# Substitutions in a minibinder against an Actinomycetes transglycosylase SLT domain-containing protein

Target sequence: MTYTNNLDGWIRESLDIMAKHNIPGTYNGIYRNVIRESSGNPLAINNWDSNAAKGTPSKGLLQVIDPTFAAYHVPGTAFDPYNPVANITAACNYAAARYGSIDNVFGAY

Starting binder: DEDLYADFSPEERREFEADLAALSGDDMTLEELVEAGKRGDREAFSEVANNMLRFALRGASPLVERAFDRAIRQIRRAQ

A model of the two together, with the target as the first chain:
Amino acid sequence: MTYTNNLDGWIRESLDIMAKHNIPGTYNGIYRNVIRESSGNPLAINNWDSNAAKGTPSKGLLQVIDPTFAAYHVPGTAFDPYNPVANITAACNYAAARYGSIDNVFGAY
Amino acid sequence: DEDLYADFSPEERREFEADLAALSGDDMTLEELVEAGKRGDREAFSEVANNMLRFALRGASPLVERAFDRAIRQIRRAQ
Repeated sequence: MTYTNNLDGWIRESLDIMAKHNIPGTYNGIYRNVIRESSGNPLAINNWDSNAAKGTPSKGLLQVIDPTFAAYHVPGTAFDPYNPVANITAACNYAAARYGSIDNVFGAY
Repeated sequence: DEDLYADFSPEERREFEADLAALSGDDMTLEELVEAGKRGDREAFSEVANNMLRFALRGASPLVERAFDRAIRQIRRAQ
């Protein structure tokens, strides 16, 4: 399967990997969160909150800290929080475990 | 309804409020979002839930997690 090397392709690849790992999520749910967290920049790093000051900056498309990335890393993706697919899948895996899905935290919708 | 910041020190509250303001770019405080959500503003409720996820991914303390838990519970009770 070939994916474009842009936000659309990264999300589509992530969704295919998530499906293999039974991680729920939709294209639009992921897209909205990525735009809010990083404006689509896979190299984004947070330099301005108390976590950054304490040496645990959040990184990548969905702004994940290293301990969370390591704990929720999805097999078959790079072990690199700046890798777009690895970042998205790890964040969605965390949201699924904690809240049910990235799309609908606590059924707020 | 219980105080969202029941177990916060004044300094912990100031730190959280600063982080939320910087993260959201929105002038609304957590209290204002909760009050709007109680009135049925679905976008405000969605914003509370999204901010909870954003703080969690960034490694929020249990203290901050409890404040968001209280916020969600208050809105749900009013629904």

All structures and binding effects below are model predictions, and experiments might show otherwise.

## Mutant 1: A56G

Binder Ala56, in helix 3, rested against target Tyr94 and Tyr99. A56G was predicted to boost binding and became the current lead. Glycine only grazed these rings, but binder Leu53 gained packing on target Tyr94 and Ala95, and binder Met52 a backbone hydrogen bond to Tyr99. Removing the methyl group probably let the helix settle closer.

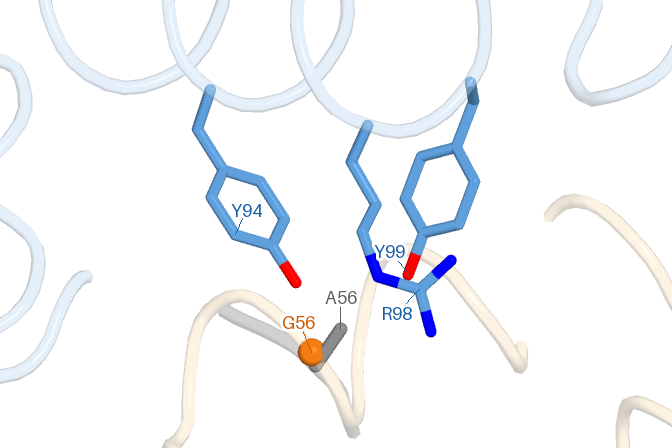
A56G near target Tyr94, Arg98 and Tyr99, with the old side chain gray, the new one orange and target residues blue. Throughout, dashed lines are the polar contacts of just the one model drawn; the text counts only contacts that most of the models share.

## Mutant 2: S46D + L57K

Binder Ser46 brushed target Ala108, while Leu57 packed on target Val64, Ala91 and Tyr94 and shared a backbone hydrogen bond with Ile65. The pair came out far behind in the prediction. No reliable binding pose emerged. Burying lysine's charge in a hydrophobic pocket was a plausible cause, though neither substitution was tested alone.

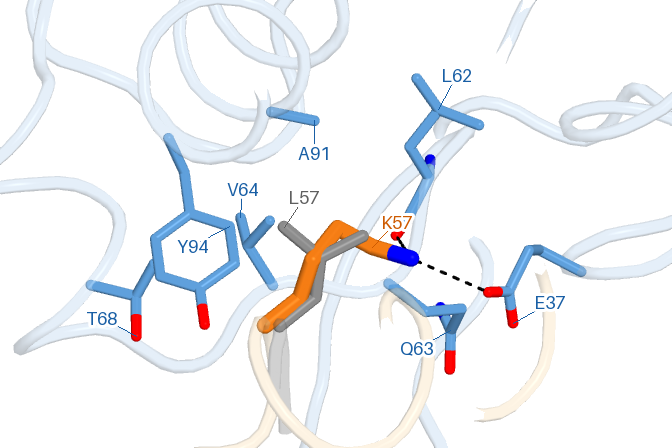
L57K amid target Val64, Ala91 and Tyr94.

## Mutant 3: N51L + L53Q

Binder Asn51 hardly reached target Arg36, whereas Leu53 nestled among target Tyr94, Ala95, Tyr99 and Ile102. Together, the substitutions were predicted to diminish binding sharply. The binder could not be placed with confidence, perhaps because polar glutamine suited that greasy patch poorly.

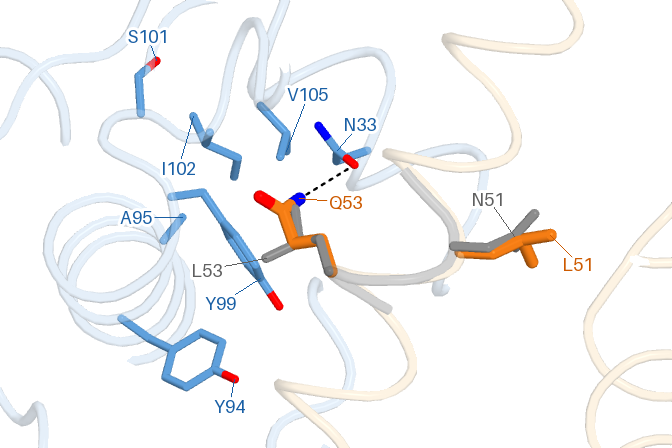
N51L + L53Q near target Asn33, Tyr94, Tyr99 and Ile102.

## Mutant 4: F45Y + R58S

Binder Phe45 lay on target Ala108. Arg58 formed a salt bridge with target Glu37, with further contacts to its Asn51 and Gln63. The prediction put this mutant behind the current lead. Tyrosine packed on target Gly107, and the new serine hydrogen-bonded to the target's own Ser58, probably a poor exchange for a salt bridge.

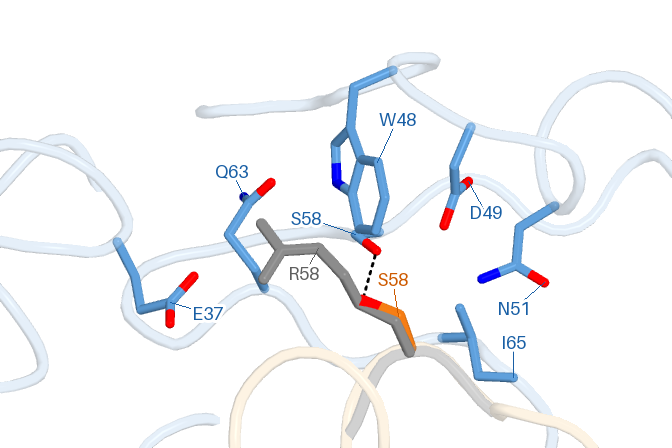
R58S near target Glu37, Asn51, Ser58 and Gln63.

## Mutant 5: A49F + G56L

Binder Ala49 touched target Val105, and Gly56 skimmed target Thr68, Tyr94 and Tyr99. This combination was predicted to diminish binding. Phenylalanine still met Val105 and leucine packed on target Tyr94 and Arg98, but hydrogen bonds to target Ser50, Tyr99 and Phe106 disappeared. The added bulk may have propped the helix away.

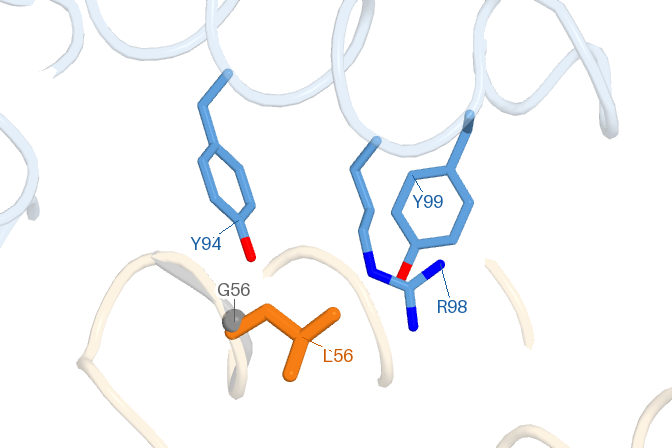
G56L beside target Tyr94, Arg98 and Tyr99.

## Mutant 6: R42M + A49V

Binder Arg42 made glancing contact with target Tyr109, and Ala49 sat against target Val105. The mutant fell far behind in the prediction. With no dependable pose to inspect, the contacts offered no explanation.

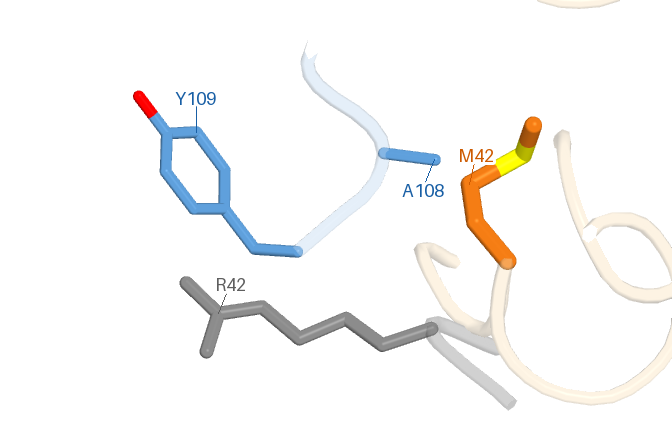
R42M, overlaid on the earlier design's pose, near target Ala108 and Tyr109.

## Mutant 7: F45M + I72V

Binder Phe45 packed on target Ala108, and Ile72, in helix 4, on target Phe106. The pair came out ahead in the prediction and was carried forward as the current lead. Met45, Val72 and binder Val48 now all touched Phe106, although the salt bridge from binder Glu47 to target Arg36 was lost. Flexible methionine and smaller valine may together have fitted around the ring better.

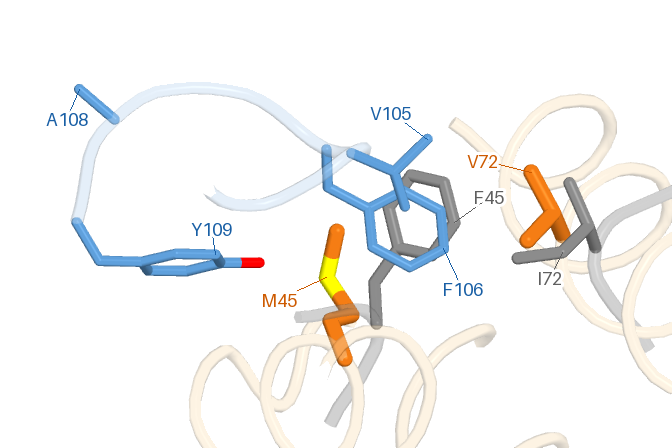
F45M + I72V around target Val105, Phe106 and Ala108.

## Mutant 8: E65W

Binder Glu65, in helix 4, hydrogen-bonded to target Tyr94 and formed a salt bridge with target Arg98. Tryptophan here was predicted to diminish binding greatly. It packed on both residues and on target Tyr99, but aromatic contact apparently could not replace the charge pairing and hydrogen bond.

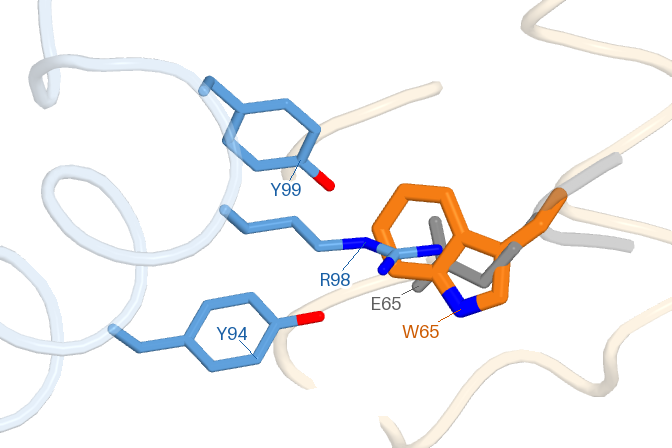
E65W against target Tyr94, Arg98 and Tyr99.

## Mutant 9: R42F + S46H

Binder Arg42 and Ser46 both leaned on target Tyr109. In the prediction, replacing them left the mutant far behind. No credible pose was found, so crowding of the target's terminal loop by the new rings remained only a guess.

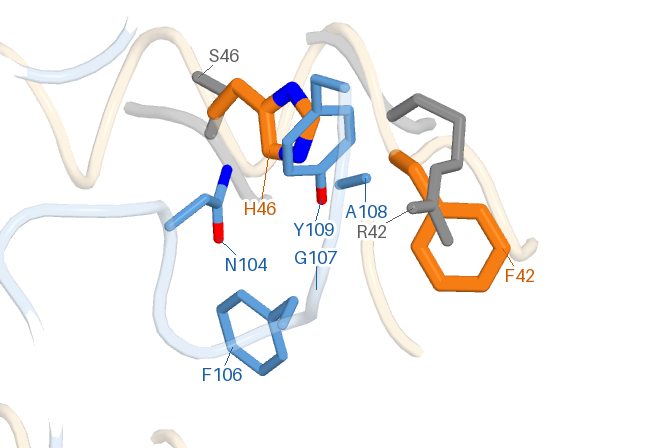
R42F + S46H, overlaid on the earlier design's pose, near target Asn104, Phe106 and Tyr109.

## Mutant 10: E15S + S46D

Binder Glu15, in helix 1, hydrogen-bonded to target Ser50 and paired with target Lys54, while Ser46 touched target Tyr109. The substitutions were predicted to boost binding, making this the current lead. Ser15 had no lasting target contact, but Asp46 hydrogen-bonded to target Asn104, and binder Arg42 reached the backbone of target Phe106 and Gly107. A firmer hold on this loop may have outweighed the losses at helix 1. Aspartate's tolerance here also cast suspicion on L57K in mutant 2.

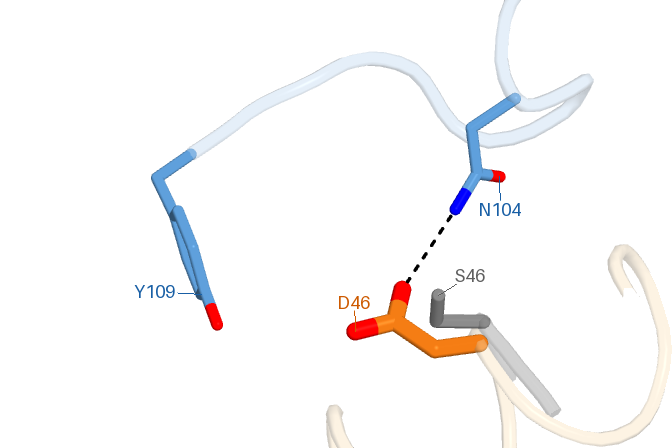
S46D near target Asn104 and Tyr109.

## Mutant 11: A49V + M52V

Binder Ala49 now lay against target Phe106. Met52 packed on target Tyr99 and Val105, with a backbone hydrogen bond to Tyr99. A steep drop in binding was predicted. Val49 touched Val105 and Phe106, Val52 kept only the Tyr99 packing, and binder Arg42 released the loop. Valine's branching may have fitted poorly at either site.

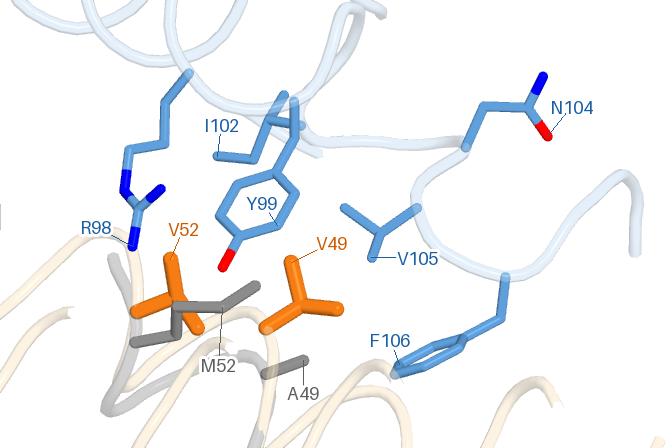
A49V + M52V near target Tyr99, Val105 and Phe106.

## Mutant 12: D19T

Binder Asp19, in helix 1, only just reached target Ser50. D19T came out behind in the prediction. Threonine packed on target Trp48, while binder Asn50 lost its hydrogen bond to target Arg36 and binder Arg58 its salt bridge to target Asp49. The cost may thus have been indirect.

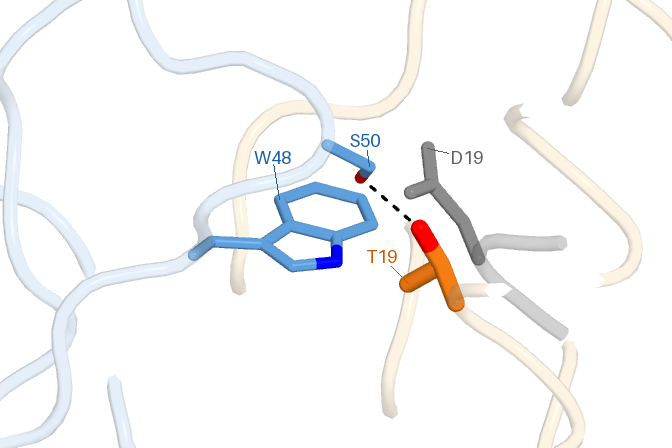
D19T near target Trp48 and Ser50.

## Mutant 13: R42E + V72I

Binder Arg42 hydrogen-bonded to the backbone of target Phe106 and Gly107, and Val72 packed on target Val105 and Phe106. Predicted binding stayed about level, and the current lead was retained. Glu42 made no steady contact, Ile72 kept valine's partners, and binder Asp46 gained a salt bridge to target Arg32. Arg42's bonds therefore seemed dispensable, or at least replaceable.

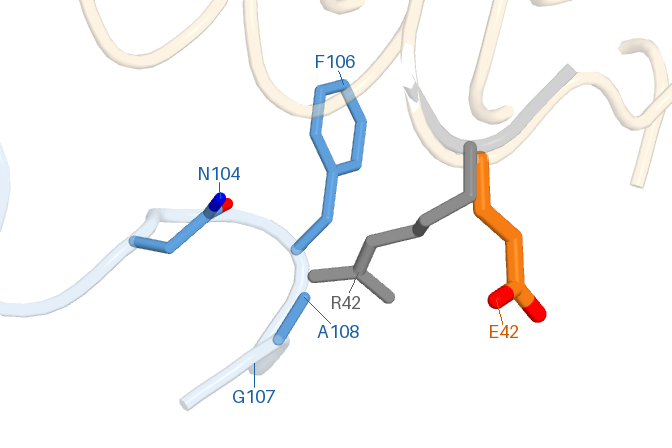
R42E near target Asn104, Phe106 and Gly107.

## Mutant 14: A49N + V72A

Binder Ala49 and Val72 both touched target Phe106, with Val72 also meeting target Val105. The prediction placed this pair behind. Asn49 pressed on both target residues, Ala72 lost Val105, and binder Arg42 let go of the loop. Either a polar group against nonpolar side chains or thinner packing could have been responsible.

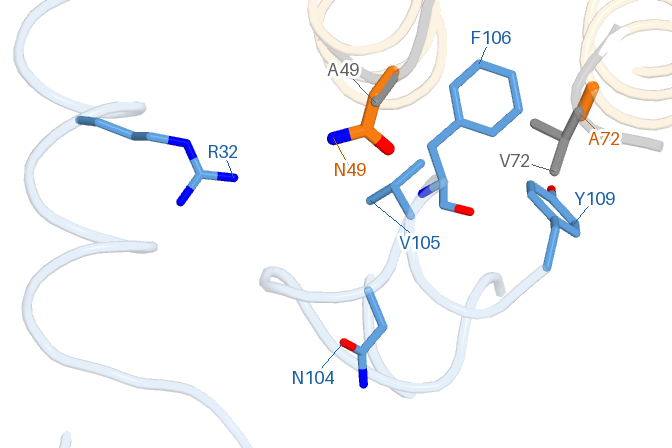
A49N + V72A around target Val105 and Phe106.

## Mutant 15: A49V

Binder Ala49, packed on target Phe106, was this time changed alone. Valine was predicted to diminish binding severely. It contacted target Val105 as well as Phe106, and binder Arg42 again lost the loop, though mutant 13 suggested that this loss alone need not be costly. More likely, the site had little room and suited a branched residue especially badly. A49V could thus account for much of the decline in mutants 6 and 11.

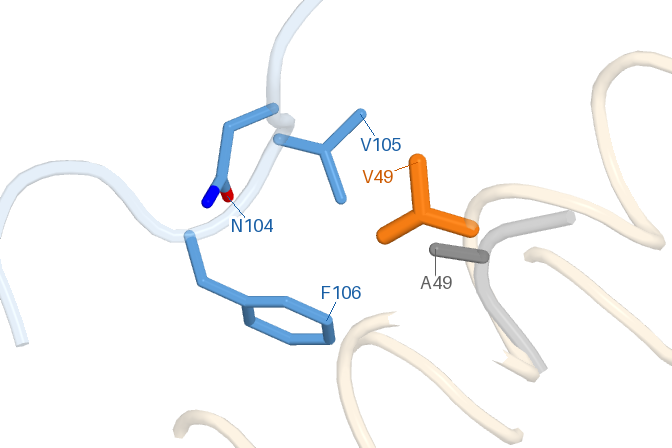
A49V beside target Asn104, Val105 and Phe106.

## Mutant 16: L53W + V72R

Binder Leu53 rested on target Ile102, and Val72 on target Val105 and Phe106. This mutant came out far behind in the prediction. Tryptophan touched a broad patch including target Asn33, Tyr94 and Tyr99, and arginine reached target Ala108 and Tyr109. However, the pose shifted and binder Met45 left Phe106, suggesting that the larger side chains won their contacts by displacing the binder.

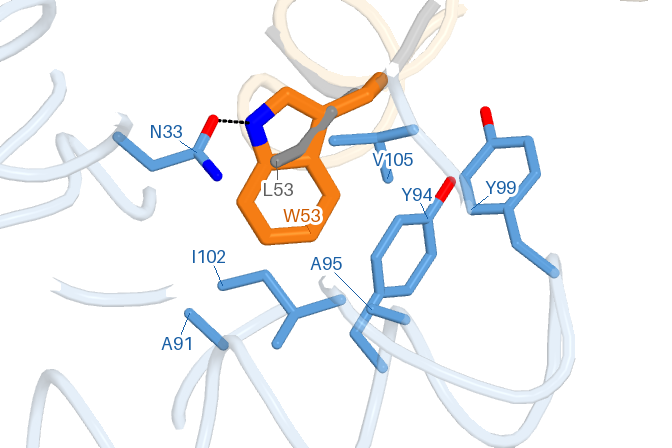
L53W among target Asn33, Tyr94, Tyr99 and Ile102.

## Mutant 17: L53A + R54F

Binder Leu53 packed on target Ile102, and Arg54 formed a salt bridge with target Glu37. Changing both was predicted to diminish binding drastically. The pose became uncertain, plausibly because hydrophobic filling and a charge pair were removed together.

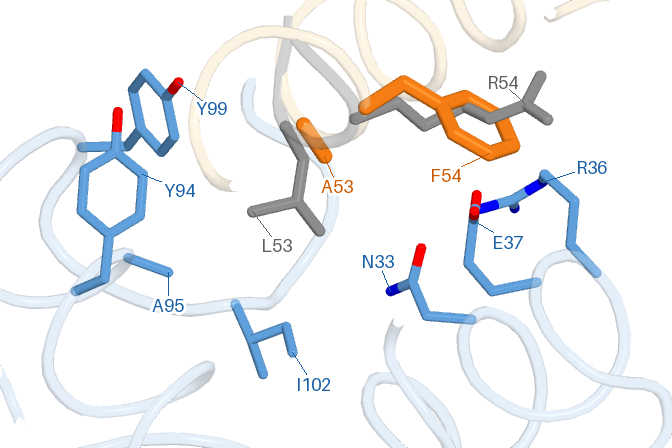
L53A + R54F, overlaid on the earlier design's pose, near target Glu37, Tyr99 and Ile102.

## Mutant 18: R54H

Binder Arg54 both packed on and paired with target Glu37. With histidine there, the mutant came out behind in the prediction. His54 kept the packing and made a hydrogen bond to Glu37, but the salt bridge was gone. A shorter, mostly neutral side chain was probably a weaker partner for the carboxylate.

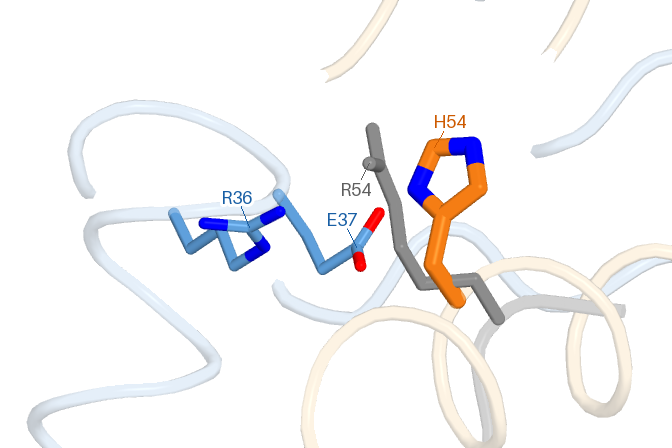
R54H beside target Arg36 and Glu37.

## Mutant 19: R54M + R58M

Binder Arg54 and Arg58 both formed salt bridges with target Glu37, and Arg58 also paired with target Asp49. The prediction left the double substitution far behind. Met54 packed on Glu37 and Met58 on target Trp48. Methionine offered length without charge, which likely left the acidic residues poorly compensated.

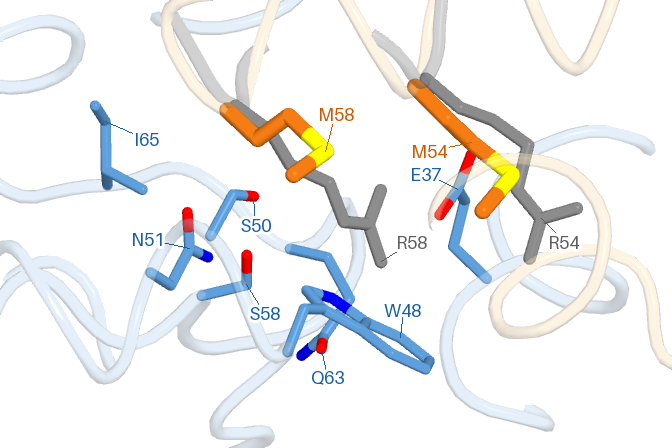
R54M + R58M near target Glu37, Trp48 and Ser58.

## The final design and what the target favors

The best design was mutant 10, carrying E15S + F45M + S46D + A56G + I72V. It came out far ahead of the starting binder in the prediction, with a confidently modelled interface.

Final binder: DEDLYADFSPEERRSFEADLAALSGDDMTLEELVEAGKRGDREAMDEVANNMLRFGLRGASPLVERAFDRAVRQIRRAQ

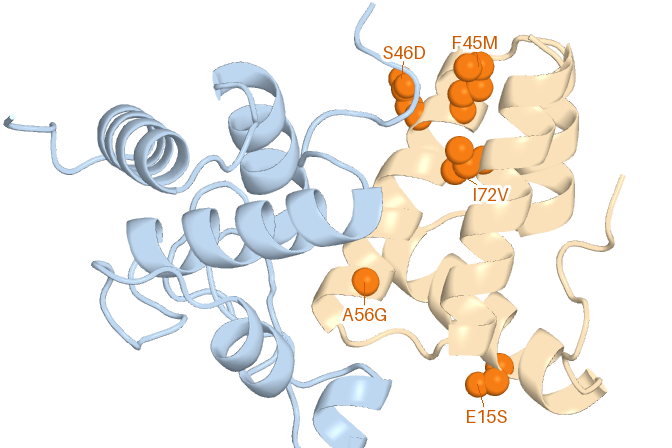
The final complex, with the target pale blue, the binder pale orange and side chains that differ from the start as orange spheres.

The predictions favored an interface carried by binder helices 3 and 4, with charges matched to the target: arginines at 54 and 58 facing target Glu37 and Asp49, and glutamate at 65 facing target Arg98, which binder Asp69 also engaged. Asp46 supplied a hydrogen bond to target Asn104.

For packing, they favored leucine at 53 and 57, against target Ile102 and the Val64, Ala91 and Tyr94 pocket, although both were only varied in pairs. Binder Met45, Val48, Met52 and valine or isoleucine at 72 gave nonpolar cover to target Val105 and Phe106. Small residues did best at the tight spots, alanine at 49 and glycine at 56, while the contacts of positions 15 and 42 appeared expendable.

The predictions argued against bulk at 49 or 56, polar or oversized replacements for the leucines, and trading salt bridges for hydrophobic contact.